Reading a helical binder against a universal stress protein, one edit at a time

The target is a universal stress protein from Planctomycetota, and the sequence shown may be only one domain of it. Universal stress proteins are a widespread family associated with survival under harsh conditions. The binder is a minibinder of 63 residues, two helices joined by a loop. Every structure and every binding effect described here was computed, not measured in a laboratory.

Target sequence: MIKLEQILVPTDFSEFGGTALKYGCEFASRFGARLHLLHVVEDNFAFVPDGGLVIGAELIVETKQAAEKALEQLPEQDWLPDGRDQVQRSVVQGTPFVEIVRYARTNEIDLIIVGSHGRSGLSHMLLGSVAERVVRKAPCPVLTVRPGQHEFVMP
Starting binder sequence: GRRRRRRRERRRERLRRLMERLERRMRRLKELAEKNPGNPKLFRFVREASRIYRELIRKARKR

Predicted complex (target, then binder):
């Protein structure tokens, strides 16, 4: 029997990511699953500013804090009217696809729902680079969703 | 009442401080990108962080 109890929606605050979140909310509601939101703050860049190695670190911390506050505001109340308080929200540092796969393993995620493209919206590609790598490496099924092709109506 | 006015004033001041902080952080991010052209990982970080800050500002203005 296929179990659907833990659903992960990686969140990058883009319009394309919003469609994936809508699907995650609907699946969580219909199947009684717990919704997990994860944002990954990229931190693997070399930066040595003029006299201030700490400047890069400070910006990463500030961005992580901002992402935490932004995740607290998701999902919209009317997307998940019951159970919004049960949503598990996490912000981690690292490489997006690596941390998404690690989170899925650690939290025994049954389904990952990703947008097919991030904010770039490269229409000539089937999948954005992060989504492609998650599909290839995930320890569970991955549902990719395309923006603007289907209006998802909450029951 | 006096209690309601004080609560509203505190909320406005907190919002103003938040807006100023987020705008300052966005300005710093733009400057960082301009000073480091050709670093694609840094550029992606700045773009994503800016998107987060814009989202927070947008939601704060709706209050």
């Amino acid at each position: 029997m296929i179990k659907l109890e833990q659903i992960l929606v990686p969140t990058d605050f883009s319009e394309f990511g919003g469609t994936a979140l809508k699907y995650g909310c609907e699946f969580a509601s219909r199947f009684g699953a717990r919704l997990h939101l994860l944002h990954v703050v990229e931190d693997n860049f070399a930066f040595v500013p003029d006299g201030g190695l700490v400047i890069g670190a400070e910006l990463i911390v500030e961005t992580k804090q901002a992402a935490e506050k932004a995740l607290e505001q998701l999902p919209e109340q009317d997307w998940l009217p019951d159970g919004r308080d049960q949503v598990q929200r996490s912000v981690v540092q690292g490489t997006p696809f690596v941390e998404i796969v690690r989170y899925a393993r650690t939290n025994e995620i049954d389904l990952i729902i990703v947008g097919s493209h991030g904010r770039s919206g490269l229409s000539h590609m089937l999948l954005g680079s992060v989504a492609e790598r998650v599909v290839r490496k995930a320890p569970c099924p991955v549902l990719t969703v395309r923006p603007g092709q289907h209006e998802f109506v909450m029951p | 009442g006096r209690r309601r006015r004080r609560r509203r004033e505190r909320r406005r001041e907190r919002l103003r401080r938040l807006m100023e902080r987020l705008e300052r952080r966005m300005r710093r991010l733009k400057e960082l990108a301009e000073k480091n052209p050709g670093n694609p990982k840094l550029f992606r970080f700045v773009r994503e962080a800016s998107r987060i800050y814009r989202e927070l500002i947008r939601k704060a203005r709706k209050r």

The site on the target is mixed in character. A helical surface offers greasy residues such as I55, L59 and I60, small alanines at A66, A67 and A70, and acidic residues at E58 and E62, with K69 further along. Beside it lie the strand residues H39, V40 and V41, and loops that carry F13, E42, F45, V48 and D50. A binder therefore meets oily patches bordered by charge, mostly negative.

In the starting model, the binder's helix 1 set R25 and R28 against the target's E62, with R28 also pairing with E58, while L29 rested on L59. Helix 2 supplied most of the greasy contact, through F45, I52 and L56, and its R44 paired with the target's E42. Each round below changed the running best, which at first was this starting design.

Round 1 tested Y53F in helix 2. Binder Y53 lay against the target's A66, and the edit removed only its hydroxyl group. Against the running best, Y53F was predicted to be far weaker, so it was dropped. The model gave no reliable placement for F53. The listed contact does not explain so large a fall, since phenylalanine could also lie against an alanine.

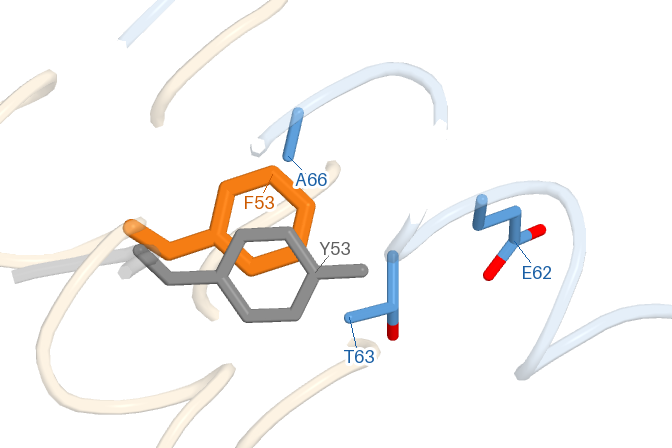
Y53F near target residues E62, T63 and A66, with the old side chain gray, the new one orange and the target's residues blue; the variant is laid onto the earlier design's pose. Dashes in these pictures mark polar contacts in a single prediction; the discussion ignores those that don't recur across predictions.

Round 2 combined K41W + R44N + A49S, all in helix 2. Binder K41 touched the target's N44, R44 formed a salt bridge with E42, and A49 sat against T63. When the three edits were put into the binder, its predicted affinity for the target fell, and the running best stood. No dependable pose came back. One likely contributor is R44N, which gave up the positive charge facing E42, but the edits were not separated.

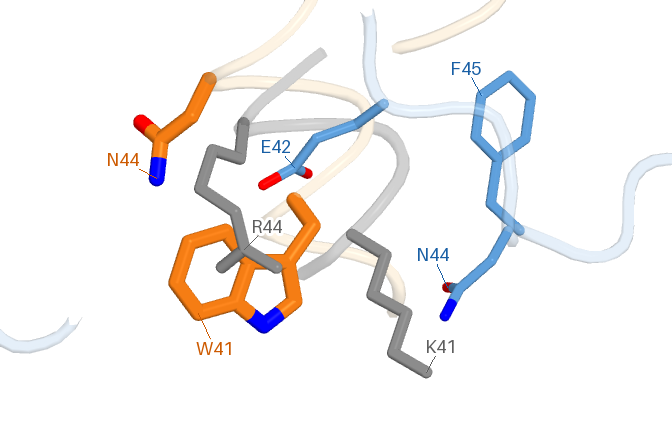
K41W and R44N near target residues E42, N44 and F45, laid onto the earlier design's pose.

Round 3 made a single edit, F45R. Binder F45 was a centerpiece of helix 2, touching the target's V41, F45, L59, I60 and T63. For the F45R variant, the interface with the target was predicted to bind far worse, and the edit was not kept. Where R45 would settle could not be modelled with confidence. The probable reason is that a charged side chain was a poor replacement for a greasy one among mostly greasy neighbors.

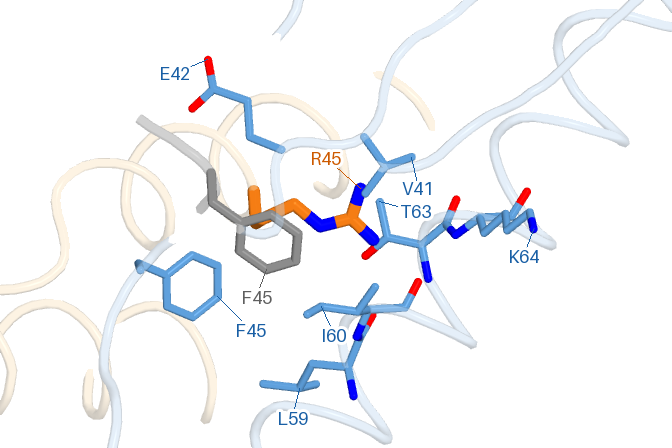
F45R among target residues V41, E42, F45, L59, I60, T63 and K64, laid onto the earlier design's pose.

Round 4 joined N36R + I52V + L56N. Binder N36, in the loop, had no steady contact with the target. In helix 2, I52 touched F13, H39, A66 and A67, and L56 touched A66, K69 and A70. Under these edits, the interface was predicted to become far weaker, and the running best was unchanged. The new contacts could not be read. L56N probably hurt by putting a polar side chain where a greasy one had met two alanines, though the other edits may share the blame.

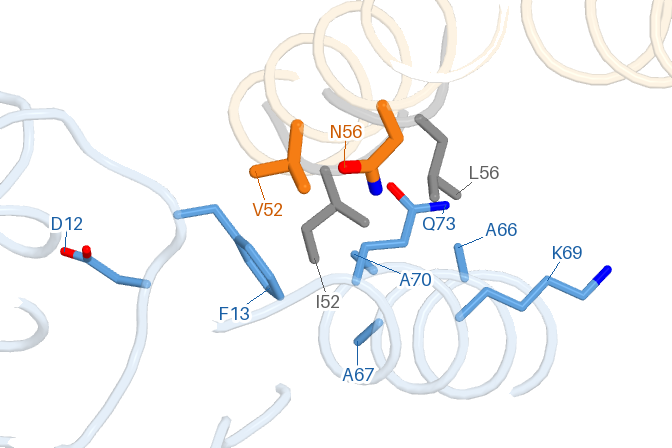
I52V and L56N near target residues D12, F13, A66, A67, K69, A70 and Q73, laid onto the earlier design's pose.

Round 5 changed one residue, E48R. Binder E48, in helix 2, sat close to the target's E42, two negative charges near each other. On charge alone, arginine might look like an improvement. Compared with the running best, however, E48R was predicted to be far weaker, and it was discarded. The variant had no trustworthy pose, and the contacts known at this stage do not explain the result.

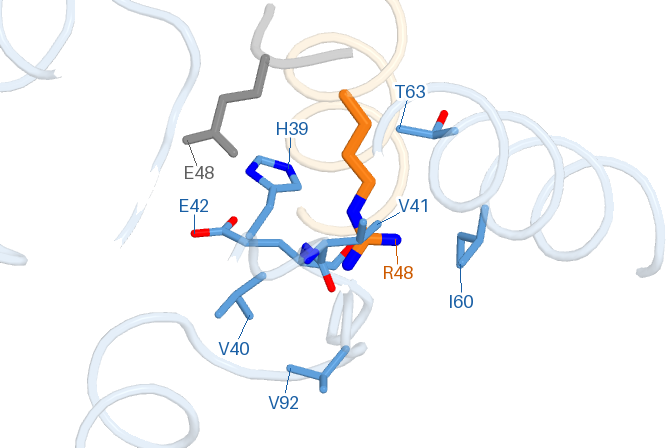
E48R near target residues H39, V40, V41, E42, I60, T63 and V92, laid onto the earlier design's pose.

Round 6 brought together R25S + R28K + F45G. In helix 1, binder R25 paired with the target's E62, and R28 with both E58 and E62. In helix 2, F45 filled the greasy patch described in round 3. With all three edits in the binder, predicted affinity for the target fell, and none was carried forward. The model did not settle on a pose. F45G likely mattered, because glycine has no side chain with which to cover that patch, but the round cannot isolate it.

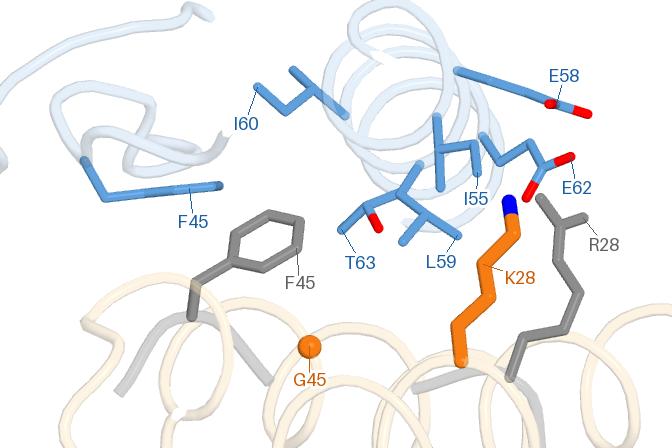
R28K and F45G near target residues F45, I55, E58, L59, I60, E62 and T63, laid onto the earlier design's pose.

Round 7 tried F45H + R51Y + K59D in helix 2. Binder F45 covered the same patch as before. R51 touched F13, S14 and R119 and made a hydrogen bond to the backbone of D12, although its charge sat close to that of R119. K59 touched Q73 and hydrogen-bonded to its backbone. The interface of this triple variant was predicted to bind worse, and the running best remained. No firm pose was available. Histidine is more polar than phenylalanine, which may have suited the greasy patch poorly.

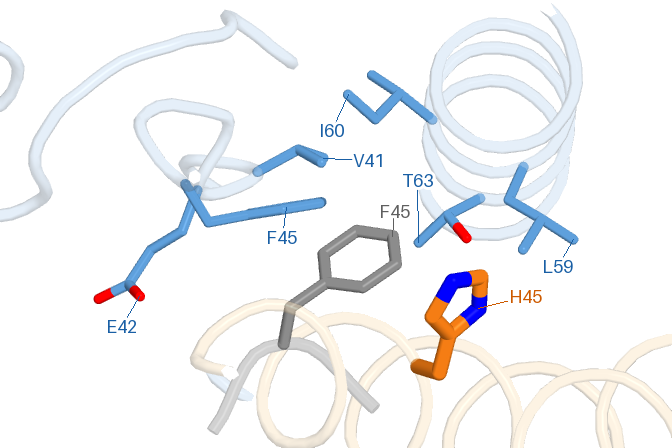
F45H near target residues V41, E42, F45, L59, I60 and T63, laid onto the earlier design's pose.

Round 8 grouped K41F + L42N + K59N. Binder K41 touched the target's N44, L42 touched the target's F45, and K59 held Q73 as in the previous round. Under the three edits, the interface was predicted to become far weaker, and they were set aside. Their contacts could not be assigned. L42N offered a polar side chain to an aromatic ring in place of a greasy one, a plausible part of the loss.

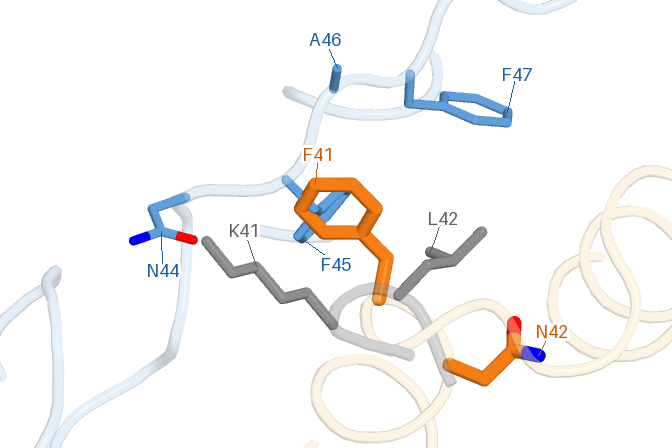
K41F and L42N near target residues N44, F45, A46 and F47, laid onto the earlier design's pose.

Round 9 combined R25N + R51D + K59F. Binder R25 had its salt bridge with the target's E62, R51 lay by D12, F13, S14 and R119, and K59 lay by Q73. Set against the running best, the combination was predicted to be weaker, and it was rejected. Again the pose was too uncertain to interpret. R25N removed a positive charge that had faced E62, which probably cost something, but three changes were made at once.

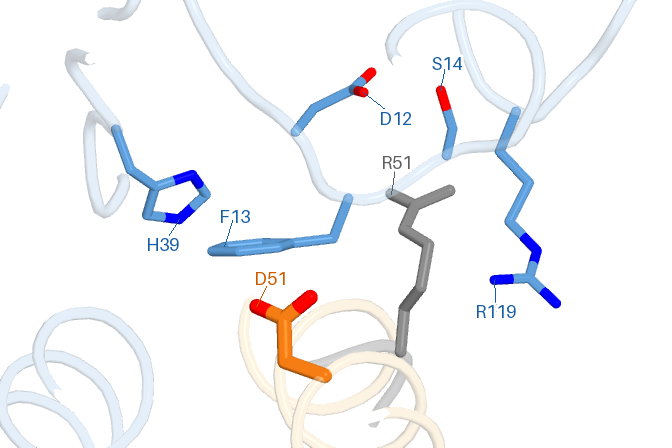
R51D near target residues D12, F13, S14, H39 and R119, laid onto the earlier design's pose.

Round 10 looked at that helix 1 position alone, with R25V. The arginine both touched the target's E62 and formed a salt bridge with it. When R25V was put into the binder, predicted affinity for the target fell, and R25 was retained. The pose was not reliable enough to show what V25 touched. The simplest inference is that valine, being uncharged, could not pair with the glutamate.

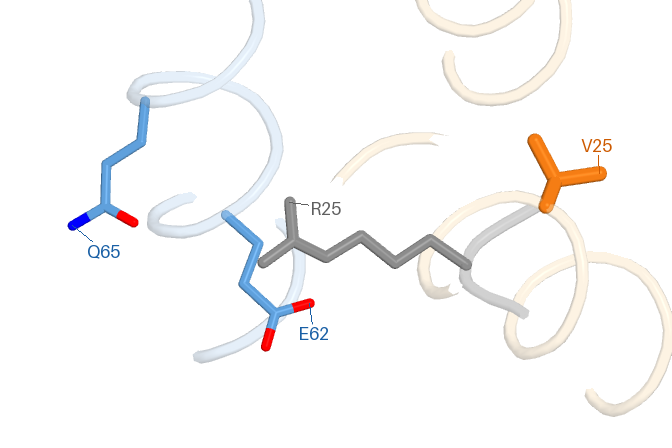
R25V near target residues E62 and Q65.

Round 11 turned to the loop with N36F. Binder N36 had no steady contact with the target, so there was apparently little to lose and perhaps something to gain. For the N36F variant, the interface was predicted to bind worse, and the edit was dropped. No confident placement of F36 emerged, and nothing in the contacts accounts for the drop.

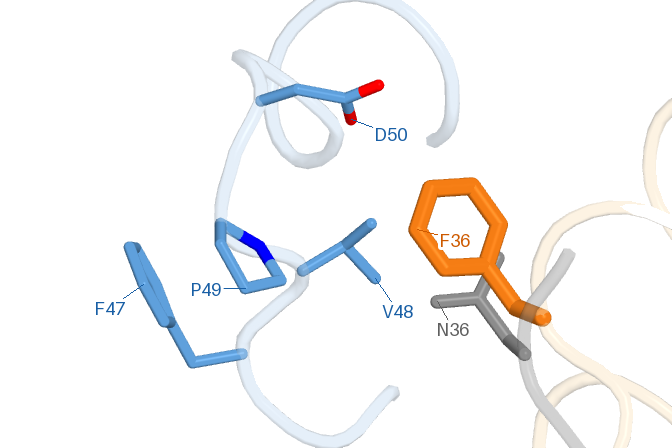
N36F near target residues F47, V48, P49 and D50.

Round 12 tested E55F in helix 2. Like N36, binder E55 had no steady contact with the target. Under E55F, the interface was predicted to become far stronger, and the variant became the running best. F55 now touched the target's F13, A70, Q73 and L74. The gain outweighed some losses elsewhere: binder R28 no longer paired with E58, F45 left V41, and A49 left T63. The likely reason is that a large aromatic side chain covered greasy surface that the glutamate had left unused.

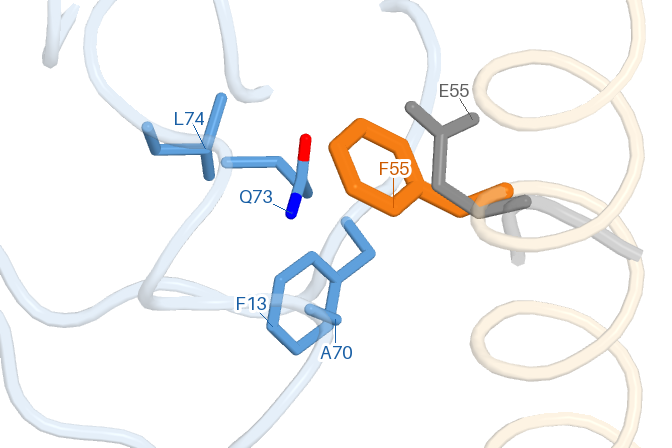
E55F near target residues F13, A70, Q73 and L74.

Round 13 started from the E55F design and added R44Y + F45Q + L56S. Binder R44 still paired with the target's E42, F45 touched F45, L59, I60 and T63, and L56 touched A66, K69 and A70. Compared with the running best, this variant was predicted to be far weaker, so the E55F design stood. Its pose was not dependable. Two greasy residues had become polar, F45Q and L56S, which probably weakened the oily contact, though their shares cannot be told apart from that of R44Y.

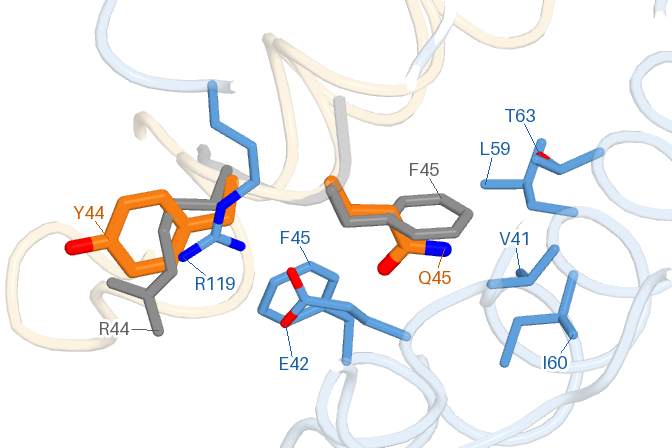
R44Y and F45Q near target residues V41, E42, F45, L59, I60, T63 and R119.

Round 14 combined R25K + N36Y + F45L. Binder R25 rested against the target's E62, N36 still had no steady contact, and F45 covered F45, L59, I60 and T63. With these edits in the binder, predicted affinity for the target rose plainly, and all three were carried forward. K25 touched I55, E58, L59 and E62 and formed a salt bridge with E62. Y36 reached P49 and D50, with a hydrogen bond to D50. L45 touched F45, G56, L59 and I60. Binder L15 also gained K69, and L18 gained E62 and Q65, while R28 lost its pairing with E62 and Y53 its contact with A66. Each new side chain kept a character that suits its neighbors, positive, polar aromatic and greasy in turn, but the round does not show which one mattered most.

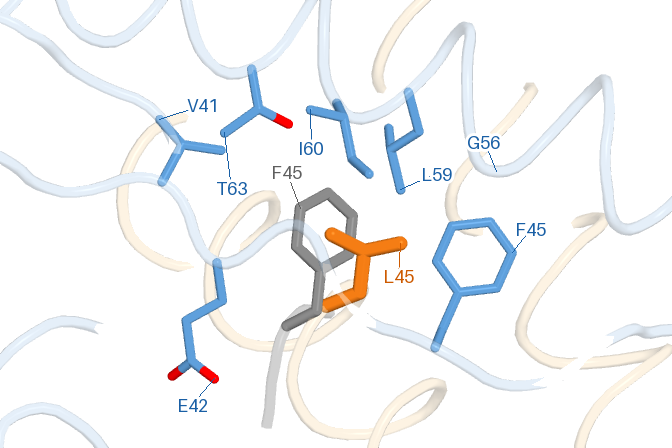
F45L near target residues V41, E42, F45, G56, L59, I60 and T63.

Round 15 made the gentle edit L42I. In the new running best, binder L42 touched the target's V48. For the L42I variant, the interface was predicted to bind about equally well, so the edit was not adopted. I42 touched both F45 and V48, and binder K41 gained a hydrogen bond to N44 but lost its contact with F45, while L22 lost L59. Leucine and isoleucine are equally greasy and the same size, which probably explains the near tie.

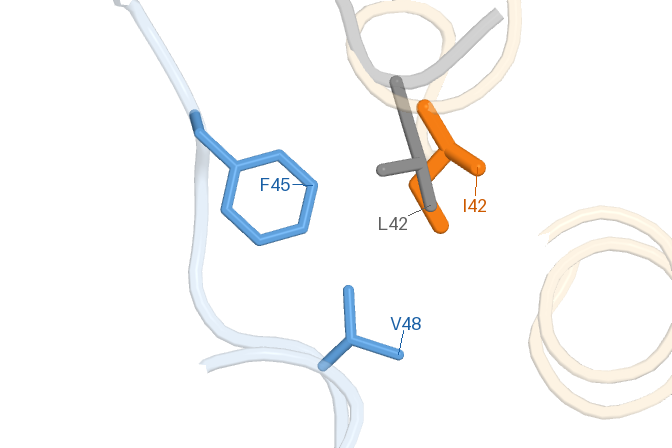
L42I near target residues F45 and V48.

Round 16 joined L45Y + E48W + A49L in helix 2. Binder L45 touched the target's F45, G56, L59 and I60. E48 now touched H39, V41 and T63, with hydrogen bonds to H39 and to the backbone of E42, despite the nearby charge of E42. A49 touched L59. Under these edits, the interface was predicted to become far weaker, and the running best was kept. Y45 met I55, L59 and T63, with a hydrogen bond to T63; W48 kept the bond to H39 but not the one to E42; and L49 met T63. Elsewhere, R21 lost E62, L22 lost L59 and K25 lost I55, while L32, Y36 and L42 each gained a contact. All three new side chains were larger, so crowding is a possible reason, but the contacts alone do not account for the size of the fall.

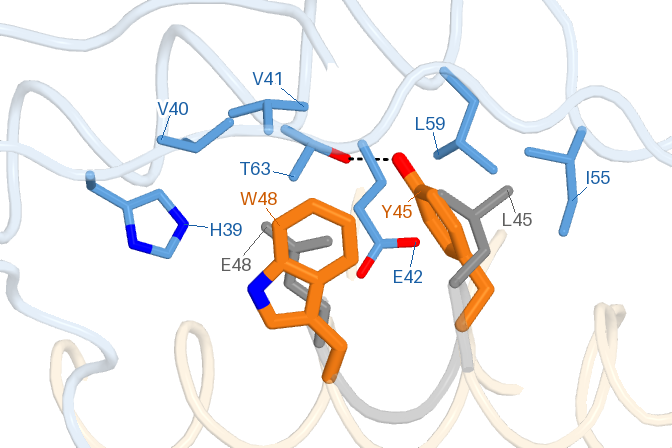
L45Y and E48W near target residues H39, V40, V41, E42, I55, L59 and T63.

Round 17 combined L22D + L45M + R51S. In helix 1, binder L22 touched the target's L59 and E62. In helix 2, L45 held its greasy patch and R51 touched F13 and S14. Measured against the running best, the variant was predicted to be far weaker, and it was discarded. D22 formed a salt bridge with K69, M45 touched N44, G56, L59 and I60, and S51 made only faint contact with its surroundings. Binder L15 lost K69, and L18 lost E62 and Q65. L22D likely contributed, since it put a negative charge where a greasy residue had touched L59 and the acidic E62, but the other edits cannot be cleared.

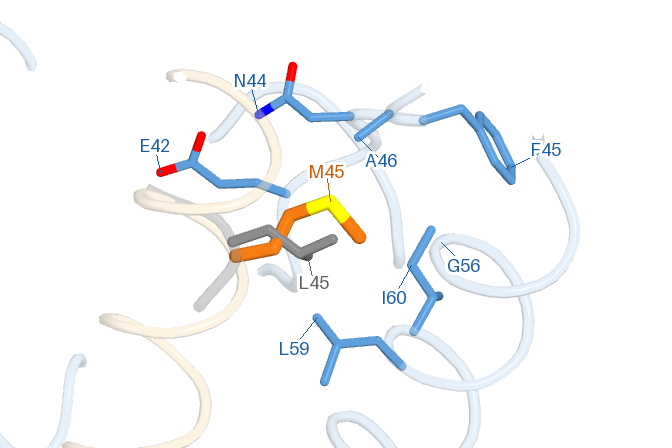
L45M near target residues E42, N44, F45, A46, G56, L59 and I60.

Round 18 shortened one helix 1 side chain with L29A. Binder L29 touched the target's G52, I55, G56 and L59. When L29A was put into the binder, predicted affinity for the target fell sharply, and L29 stayed. The variant had no pose worth reading. Alanine is greasy too but much smaller, so the loss probably reflects greasy contact it was too short to make.

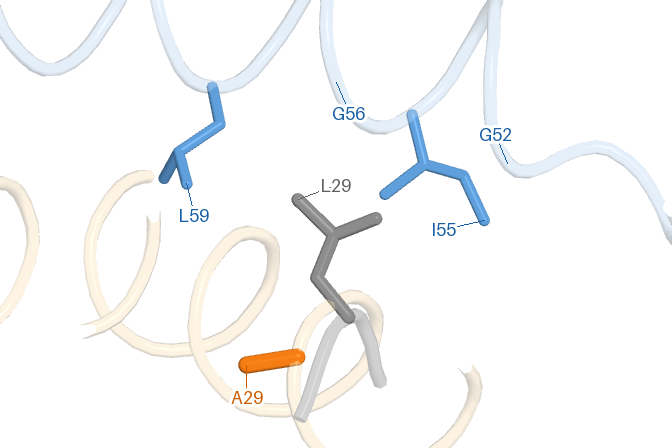
L29A near target residues G52, I55, G56 and L59, laid onto the earlier design's pose.

The overall best was therefore the design from round 14, which carries R25K, N36Y, F45L and E55F and was predicted to bind far better than the starting design.

Final binder sequence: GRRRRRRRERRRERLRRLMERLERKMRRLKELAEKYPGNPKLFRLVREASRIYRFLIRKARKR

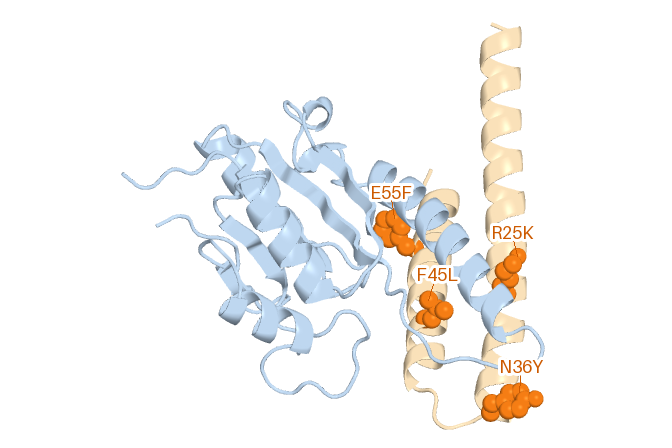
The whole final complex, with the target pale blue, the binder pale orange and the side chains that differ from the start shown as orange spheres.

Taken together, the predictions favor a binder that covers this target's greasy surface with greasy side chains and meets its acidic rim with positive ones. The clearest lessons come from edits made alone. Position 55 favors a large aromatic, which reaches F13, A70, Q73 and L74 of the target. Position 29 favors a full-sized leucine against I55 and L59, and alanine is predicted to be too small. Position 45 disfavors arginine. Leucine there belonged to an improved combination, while glycine, histidine and glutamine appeared only in combinations that fell. Tyrosine and methionine did too, so being greasy may not be enough.

Position 25 favors a positive charge facing E62: valine alone fell, serine and asparagine fell in company, and lysine was part of a gain. Position 42 accepts leucine or isoleucine, while asparagine appeared in a failed group. Positions 48 and 53 favor their original glutamate and tyrosine, for reasons the contacts only partly reveal. In the loop, phenylalanine at position 36 was predicted to hurt, whereas tyrosine, which can hydrogen-bond to D50, came with a gain it shared with two other edits.

Other advice is more tentative, because the edits behind it always came in groups. It seems prudent to keep R44 opposite E42 and a greasy L56 beside A66 and A70, and to avoid a negative charge at position 22, near E62. More broadly, the predictions warn against polar or charged replacements within the greasy patch, and against judging an edit by charge alone, as E48R showed. An unused position beside exposed greasy surface can be worth filling, but N36F and E55F, two aromatic edits at positions without steady contact, were predicted to go opposite ways, so each such position needs its own test.